Designing a minibinder for GrpE, swap by swap

The target is the protein GrpE: MPDEVEDEVAEAVEEEAEANPVEALEARVAELEKKLQYSAAEMVNVRQRARRERSEGMRYGGMSMALRMLPLVDSLEKALESSNGDESDALREGVRLTLEGAKAALKAEGVTQIEVDSTFDPTNMEAIATVPAPEGCEPGSVIEVVEVGYMYHDRVLRAARVIVAEGE

The starting minibinder is: MSRRERRRRIRRRKRAVLQNLDTAISTLEDIIALLSSSDDRRGALRQMNRLLRQVRRAKRQLRRS

A model of the two together, with the target as the first chain:
């Protein structure tokens, strides 16, 4: 029982104090003061670590949501493509507005689309194929974006997959 | 193109749109469940709920057409 153990500890402390009272009490006070200082320092360290970990989690903690939102955007894009030409304008507009809202939510989380011009950049692009250079295109330039890439803040969330021009 | 071929194409497209909207709804429900466990994400949660309502509305309109 916790109360019985606490009583036994209190009695033992009183017996020690009676046997050697001033030195025993002074030693116990010094010991407790050191324990308090150590505990206070540990609480500061724990709080600082937790604060840092929370701040990092808030900055990059949305990456899991961002990754799950890419299939959402893909599904809405496919629905819009499937509705092309034959469905009511109101249905197509509803899907389009939802897709725009999903892209806005991604942007609010720090996700931006990788802009691809003619310059190939291997840090955020993957060349999946090459084709003979069309007229007016330089070798090694980007000809087509096959899959849109995304950045999450300063990290590559998904590389753009592109077709590049062959040398010659 | 015959009227039958046009009707079959429309039905296939309608089915494809419904399947993609169902996938979008399921994905949104999973994201909402993930976000609901955190008070820090209330803005994102409101946004996802709005998108879910929009997709559900589009699905209902398609089934009625």
């Amino acid at each position: 029982m916790p109360d019985e153990v606490e009583d036994e500890v209190a009695e033992a402390v009183e017996e020690e104090a009676e046997a050697n009272p001033v030195e025993a009490l002074e030693a116990r006070v010094a010991e407790l003061e050191k324990k308090l200082q150590y505990s206070a320092a540990e609480m500061v360290n724990v709080r600082q670590r937790a604060r840092r970990e929370r701040s990092e989690g808030m900055r990059y903690g949305g990456m899991s949501m961002a990754l799950r939102m890419l299939p959402l955007v893909d599904s809405l894009e496919k629905a819009l493509e499937s509705s092309n030409g034959d469905e009511s304008d109101a249905l197509r507009e509803g899907v389009r507005l939802t897709l725009e809202g999903a892209k806005a939510a991604l942007k609010a989380e720090g996700v931006t689309q990788i802009e691809v011009d003619s310059t190939f950049d291997p840090t955020n692009m993957e060349a999946i194929a090459t084709v003979p250079a069309p007229e007016g295109c330089e070798p090694g330039s980007v000809i087509e974006v096959v899959e849109v890439g995304y950045m999450y803040h300063d990290r590559v969330l998904r590389a753009a997959r592109v077709i590049v021009a062959e040398g010659e | 193109m015959s009227r039958r071929e046009r009707r079959r194409r429309i039905r296939r497209r309608k089915r494809a749109v419904l399947q993609n909207l169902d996938t979008a709804i399921s994905t949104l429900e999973d994201i909402i469940a993930l976000l609901s466990s955190s008070d820090d994400r209330r803005g994102a949660l409101r946004q996802m709920n709005r998108l879910l309502r929009q997709v559900r509305r589009a699905k209902r309109q398609l089934r009625r057409s």

Every structure and every effect on binding described here comes from computation rather than experiment.

What happens when the binder takes D40Q in its loop, with M48V and Q54N in helix 2? Prediction: binding is impaired. Originally, binder M48 meets target M69 and binder Q54 meets target T98, while D40 only grazes the target. Shorter helix side chains may fall out of reach, but the candidate cannot be placed reliably, and no single swap can be blamed.

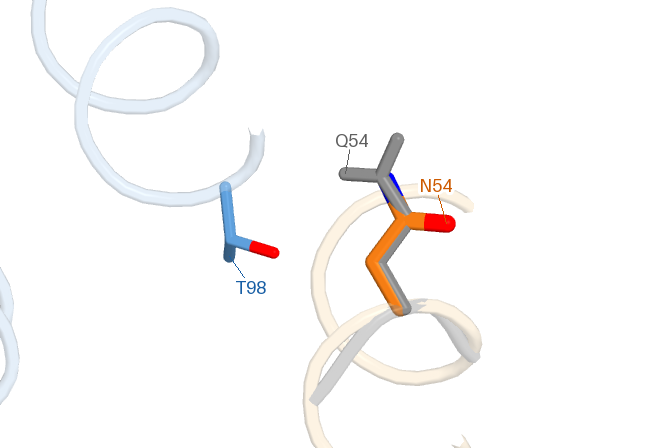
Q54N overlaid on the earlier pose near target T98, with the old side chain gray, the new one orange and target residues blue. Only one of the repeated predictions is pictured each time, with dashes for its possible hydrogen bonds; the description keeps to bonds found in a majority of the models.

How does R41Y, in the binder's loop, fare? Prediction: it impairs binding. The arginine forms a salt bridge with target E109, which neutral tyrosine cannot do. That loss may matter here, though the candidate's position on the target is uncertain.

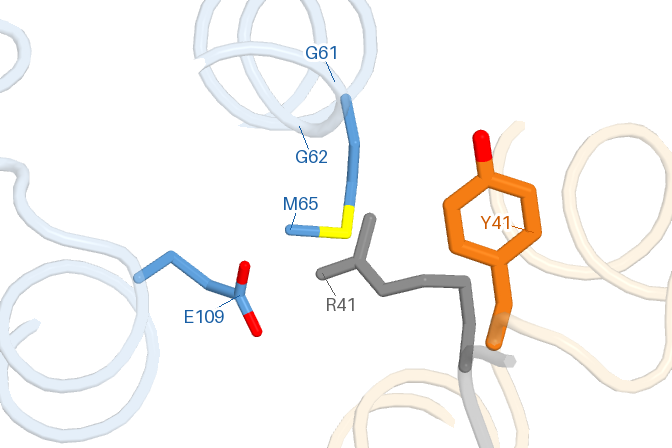
R41Y with target G61, G62, M65 and E109.

What about L51F in helix 2? Prediction: binding is impaired. Leucine lies against target T98, G101 and A102. Such small residues let a partner helix come close, perhaps too close for an aromatic ring, but there is no dependable pose to confirm it.

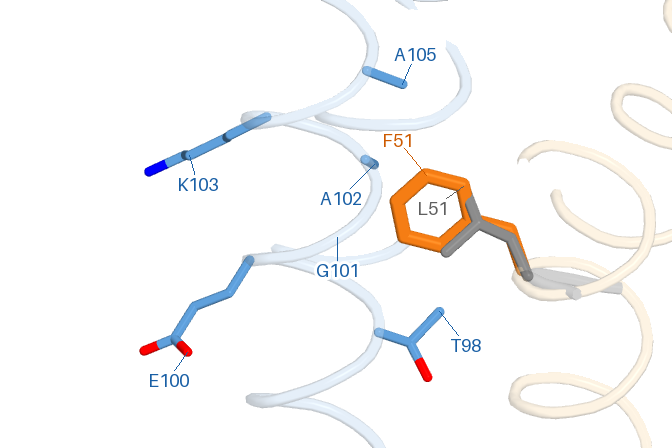
L51F overlaid on the earlier pose near target T98, G101 and A102.

What does R13L do in helix 1? Prediction: the swap impairs binding. Arginine hydrogen-bonds to the backbone of target N84 and forms a salt bridge with target D86. A leucine side chain can do neither, and the candidate finds no convincing placement.

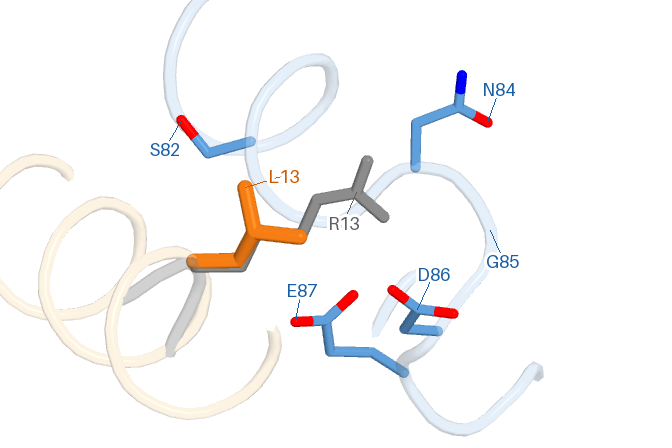
R13L overlaid on the earlier pose near target N84 and D86.

Suppose R13H and A24I in helix 1 join L51R in helix 2? Prediction: together they impair binding. Histidine may fail to reach target D86, isoleucine adds bulk where alanine meets target L76, and arginine brings charge to the patch around target G101. With the pose unresolved, any of these could be responsible.

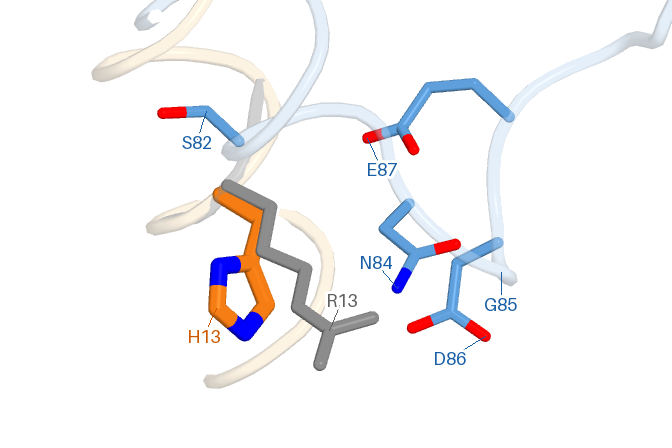
R13H overlaid on the earlier pose near target N84, G85 and D86.

Does the smaller side chain of L51V change anything? Prediction: binding is impaired. No trustworthy pose emerges, but valine may be too short to cover target T98, G101 and A102. Since phenylalanine also loses, leucine's particular size and shape seem to suit this spot.

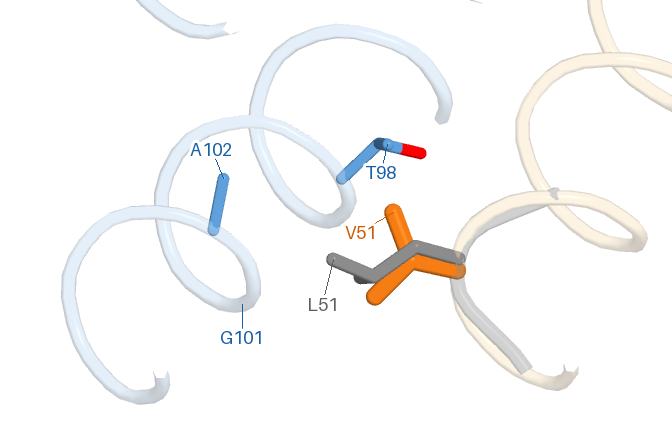
L51V overlaid on the earlier pose near target T98, G101 and A102.

What follows from I31R in helix 1? Prediction: impaired binding. Isoleucine nestles among target M65, R68 and M69. Arginine would put a positive charge beside greasy methionines and another arginine, a plausible penalty, although its actual placement is unclear.

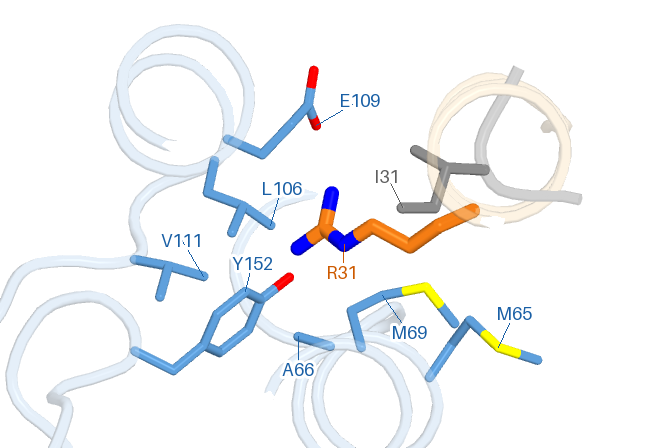
I31R with target M65, M69, L106 and E109.

How does helix 1 take L21F? Prediction: this impairs binding. Leucine rests on target A79, where a rigid ring may not fit. The candidate has no reliable pose, and the starting design remains the incumbent, the design to beat.

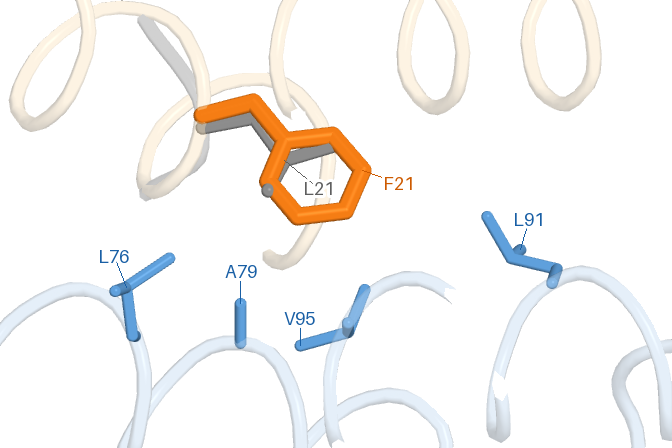
L21F overlaid on the earlier pose near target L76, A79, L91 and V95.

What if helix 1 receives R13Y, T23N and L28F at once? Prediction: the combination impairs binding. It removes the charge that pairs with target D86 and reshapes the side chains facing target S75 and L72. The new arrangement is uncertain, and the effects cannot be separated.

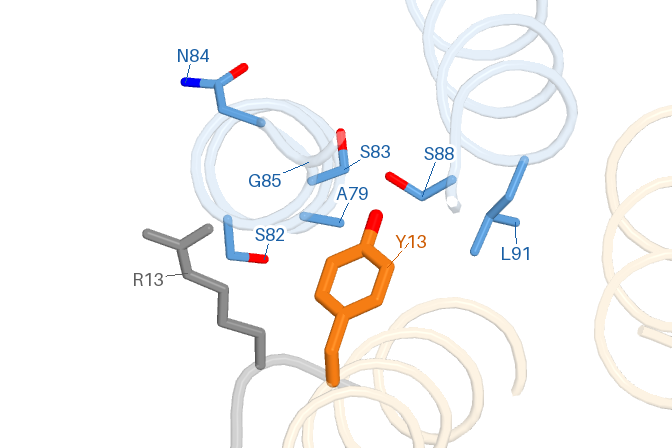
R13Y with target S82, S83, N84 and G85.

What comes of A58L in helix 2? Prediction: binding improves greatly. Alanine hardly reaches target L91 and V95, whereas leucine settles against L91, G94 and V95, probably filling a hydrophobic gap. Elsewhere, binder M48 gains contact with target M65, and binder Q54 leaves target T98. This candidate becomes the incumbent.

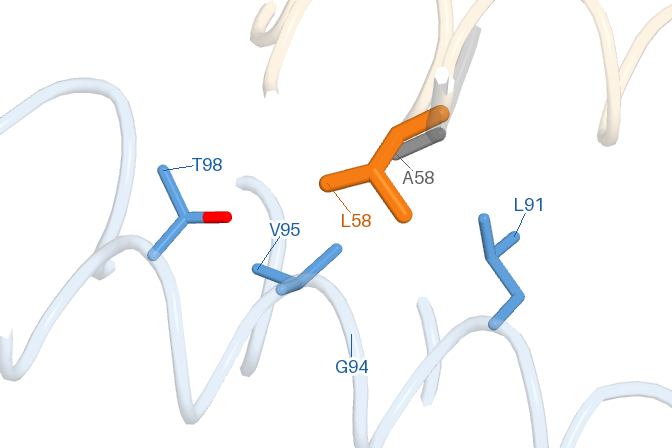
A58L with target L91, G94, V95 and T98.

Where does T23R in helix 1 lead? Prediction: binding is impaired. Threonine sits against target S75, but arginine only brushes it, and binder T27 loses its contact with target P71. A compact side chain seems to keep the helices better seated.

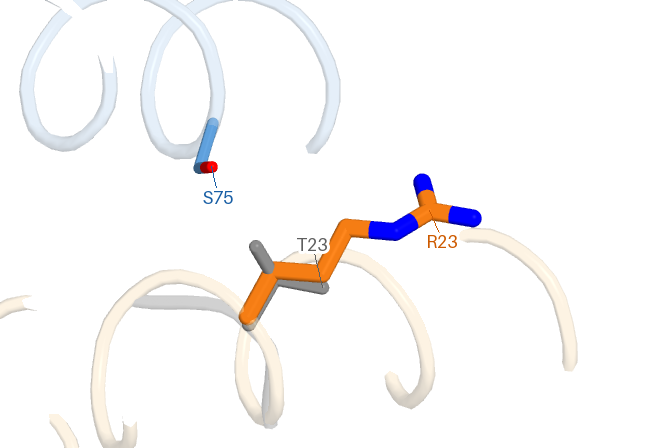
T23R beside target S75.

What is the effect of L62A, near the end of helix 2? Prediction: it improves binding. Both leucine and alanine touch target L91, so the contacts do not explain the gain, though less crowding beside binder L58 is one possibility. The incumbent now carries A58L and L62A.

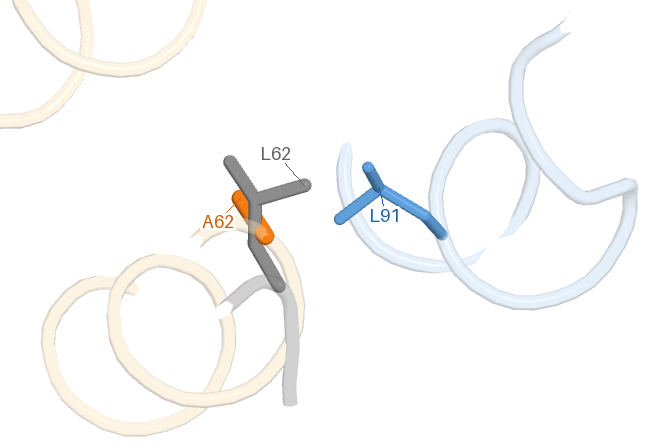
L62A beside target L91.

Does lengthening a helix 1 side chain with N20Q matter? Prediction: binding is about unchanged. Glutamine keeps asparagine's contacts with target K78 and A79. Binder L21, A24 and T27 lose touch with target A79, L76 and P71, respectively, at no apparent net cost. The swap is not kept.

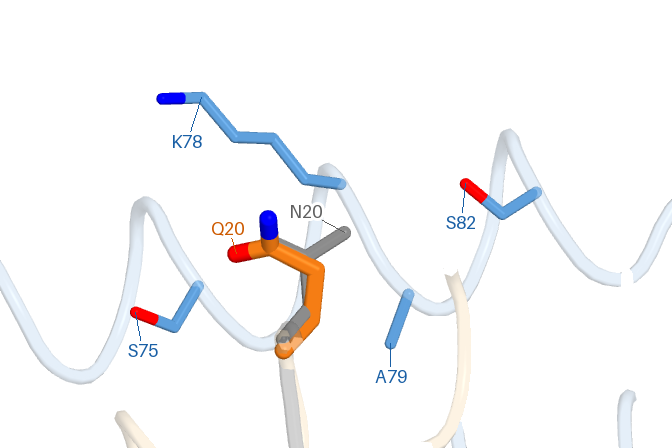
N20Q with target S75, K78, A79 and S82.

How do I10S and L34D in helix 1 fare alongside A44L in helix 2? Prediction: binding improves. Binder position 10 has no lasting target contact in either the incumbent or the candidate. Position 34 trades leucine's contacts with target S64 and M65 for a salt bridge to target R68. At position 44, alanine meets target M65, while leucine reaches target M69 and E109. The backbone of binder A24 also gains a hydrogen bond to target S75, and binder M48 leaves target M65. Charge pairing and fuller packing could both contribute, but neither is isolated. All three swaps enter the incumbent.

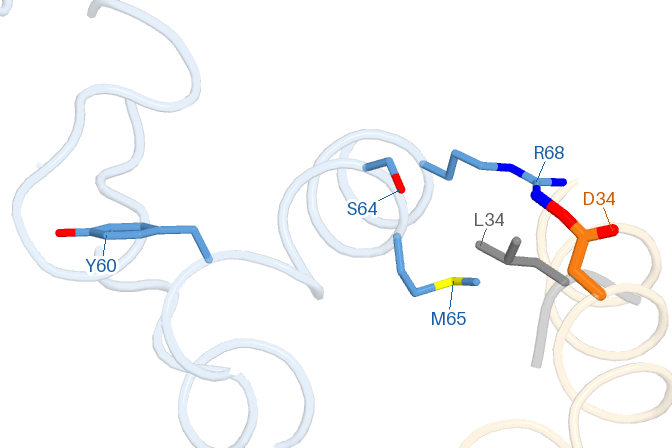
L34D with target Y60, S64, M65 and R68.

What does A24Q do in the middle of helix 1? Prediction: it severely impairs binding. Alanine's contact with target L76 and its backbone hydrogen bond to target S75 disappear, and glutamine meets target L72 instead. The binder shifts: its V17 leaves target S82 and S83, and its N20 gives up target K78 while gaining a hydrogen bond to S75. New contacts from binder T27 to target R68 and binder L44 to target M65 do not compensate. There is probably too little room for glutamine.

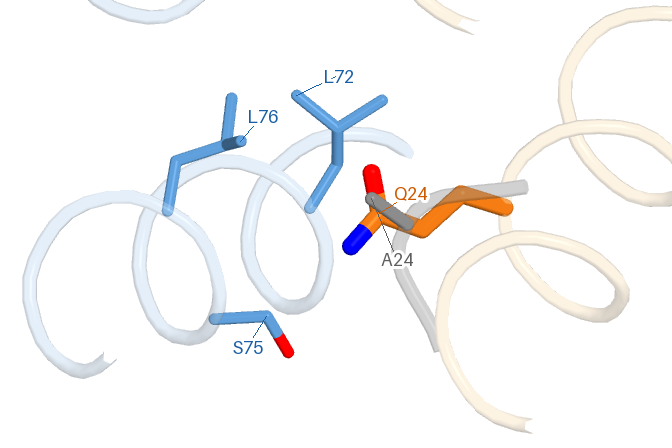
A24Q with target L72, S75 and L76.

And A62V in helix 2? Prediction: binding is impaired. Valine touches target L91 as alanine does, but binder L58 loses its own contact with that residue. Alanine has now beaten both valine and leucine, suggesting that bulk here interferes with L58, one helical turn away.

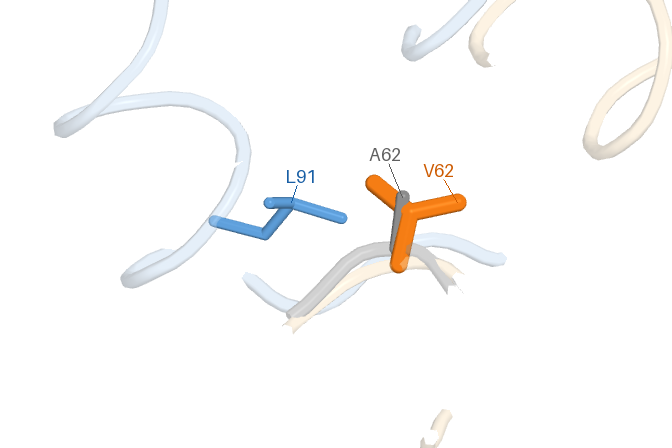
A62V beside target L91.

What results from I31V and D34L in helix 1, plus R41Y in the loop? Prediction: binding stays about level. Valine keeps target R68 and M69 but loses M65, which the new leucine contacts. The salt bridges to target R68 and E109 vanish, with tyrosine only skimming target G61, G62 and E109. Binder Q61 gains target L91, while binder Q47 loses target A105. Gains may offset losses, or R41Y may cost less here than in the starting design. The incumbent stays.

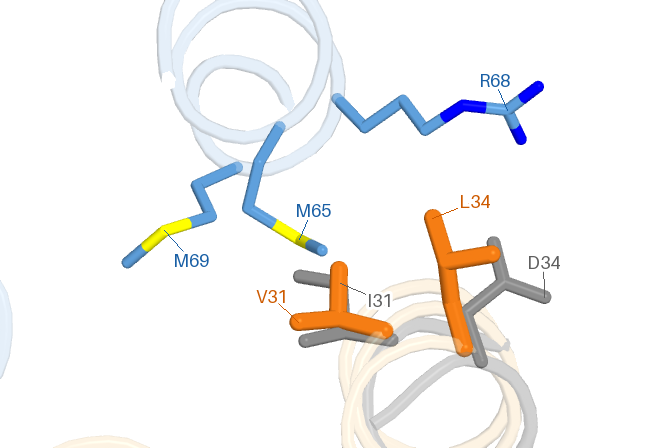
I31V and D34L with target M65, R68 and M69.

How does helix 2 respond to L58F? Prediction: binding is greatly impaired. Phenylalanine retains contact with target L91 and G94 but loses V95. With alanine also far behind leucine, the site appears to need both reach and a shape that a flat ring cannot supply.

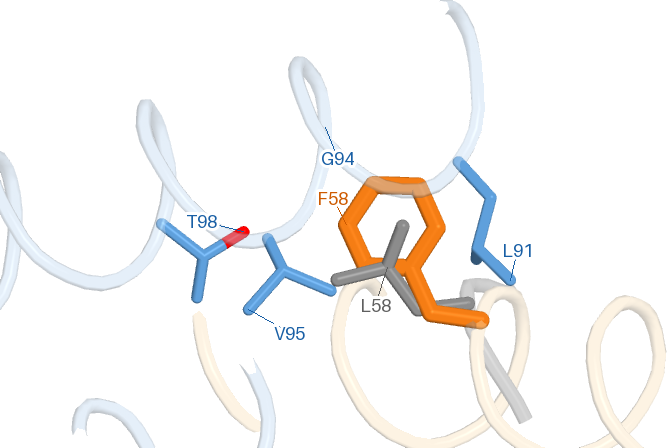
L58F with target L91, G94, V95 and T98.

What does R41K do in the loop? Prediction: binding is essentially the same. Lysine preserves the salt bridge to target E109, suggesting that either positive side chain can serve. The incumbent keeps its arginine.

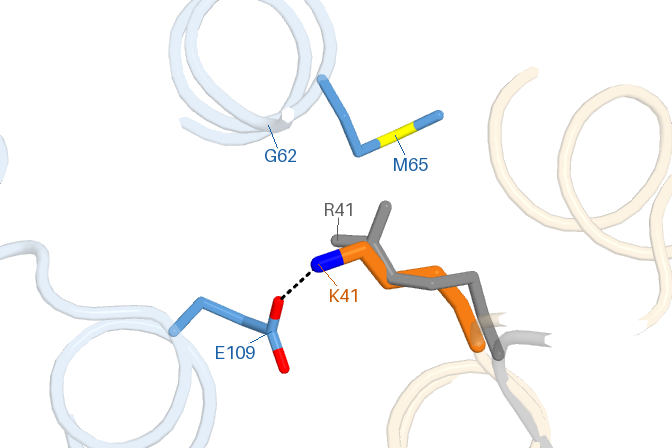
R41K with target G62, M65 and E109.

The best design overall carries I10S, L34D, A44L, A58L and L62A. It has a confidently modelled interface and is predicted to bind far better than the start.

Its sequence is: MSRRERRRRSRRRKRAVLQNLDTAISTLEDIIADLSSSDDRRGLLRQMNRLLRQVRRLKRQARRS

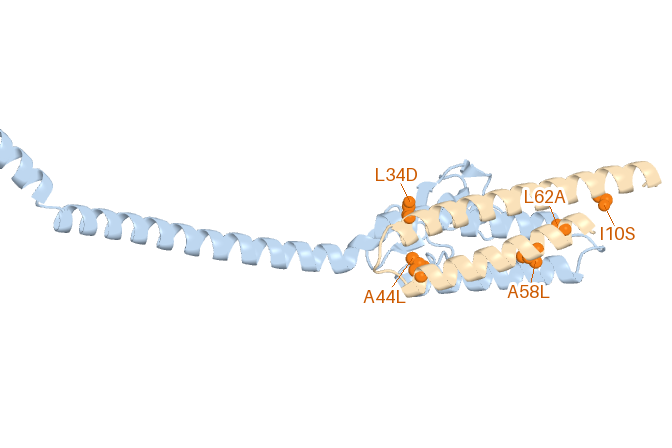
The whole final complex, with the target pale blue, the binder pale orange and the side chains that differ from the start as orange spheres.

Against GrpE, the predictions favor two helices presenting a closely fitted, mostly aliphatic face. The clearest gain comes from leucine at binder position 58, against target L91, G94 and V95, with a small alanine nearby at 62. Binder position 24 also favors alanine, close to target S75 and L76. Leucine suits binder positions 21 and 51, compact threonine suits 23, and a branched hydrophobic residue suits 31, beside target M69.

Around that face, the best design pairs binder D34 with target R68, places binder L44 against target M69, and offers a positive charge at position 41 to target E109. These preferences are less firm, since D34 and L44 arrive together and one combination loses both salt bridges with little predicted change. The predictions argue against phenylalanine at binder positions 21, 51 and 58, arginine at 23 and 31, shortening 51 to valine, and added bulk at 24 or 62.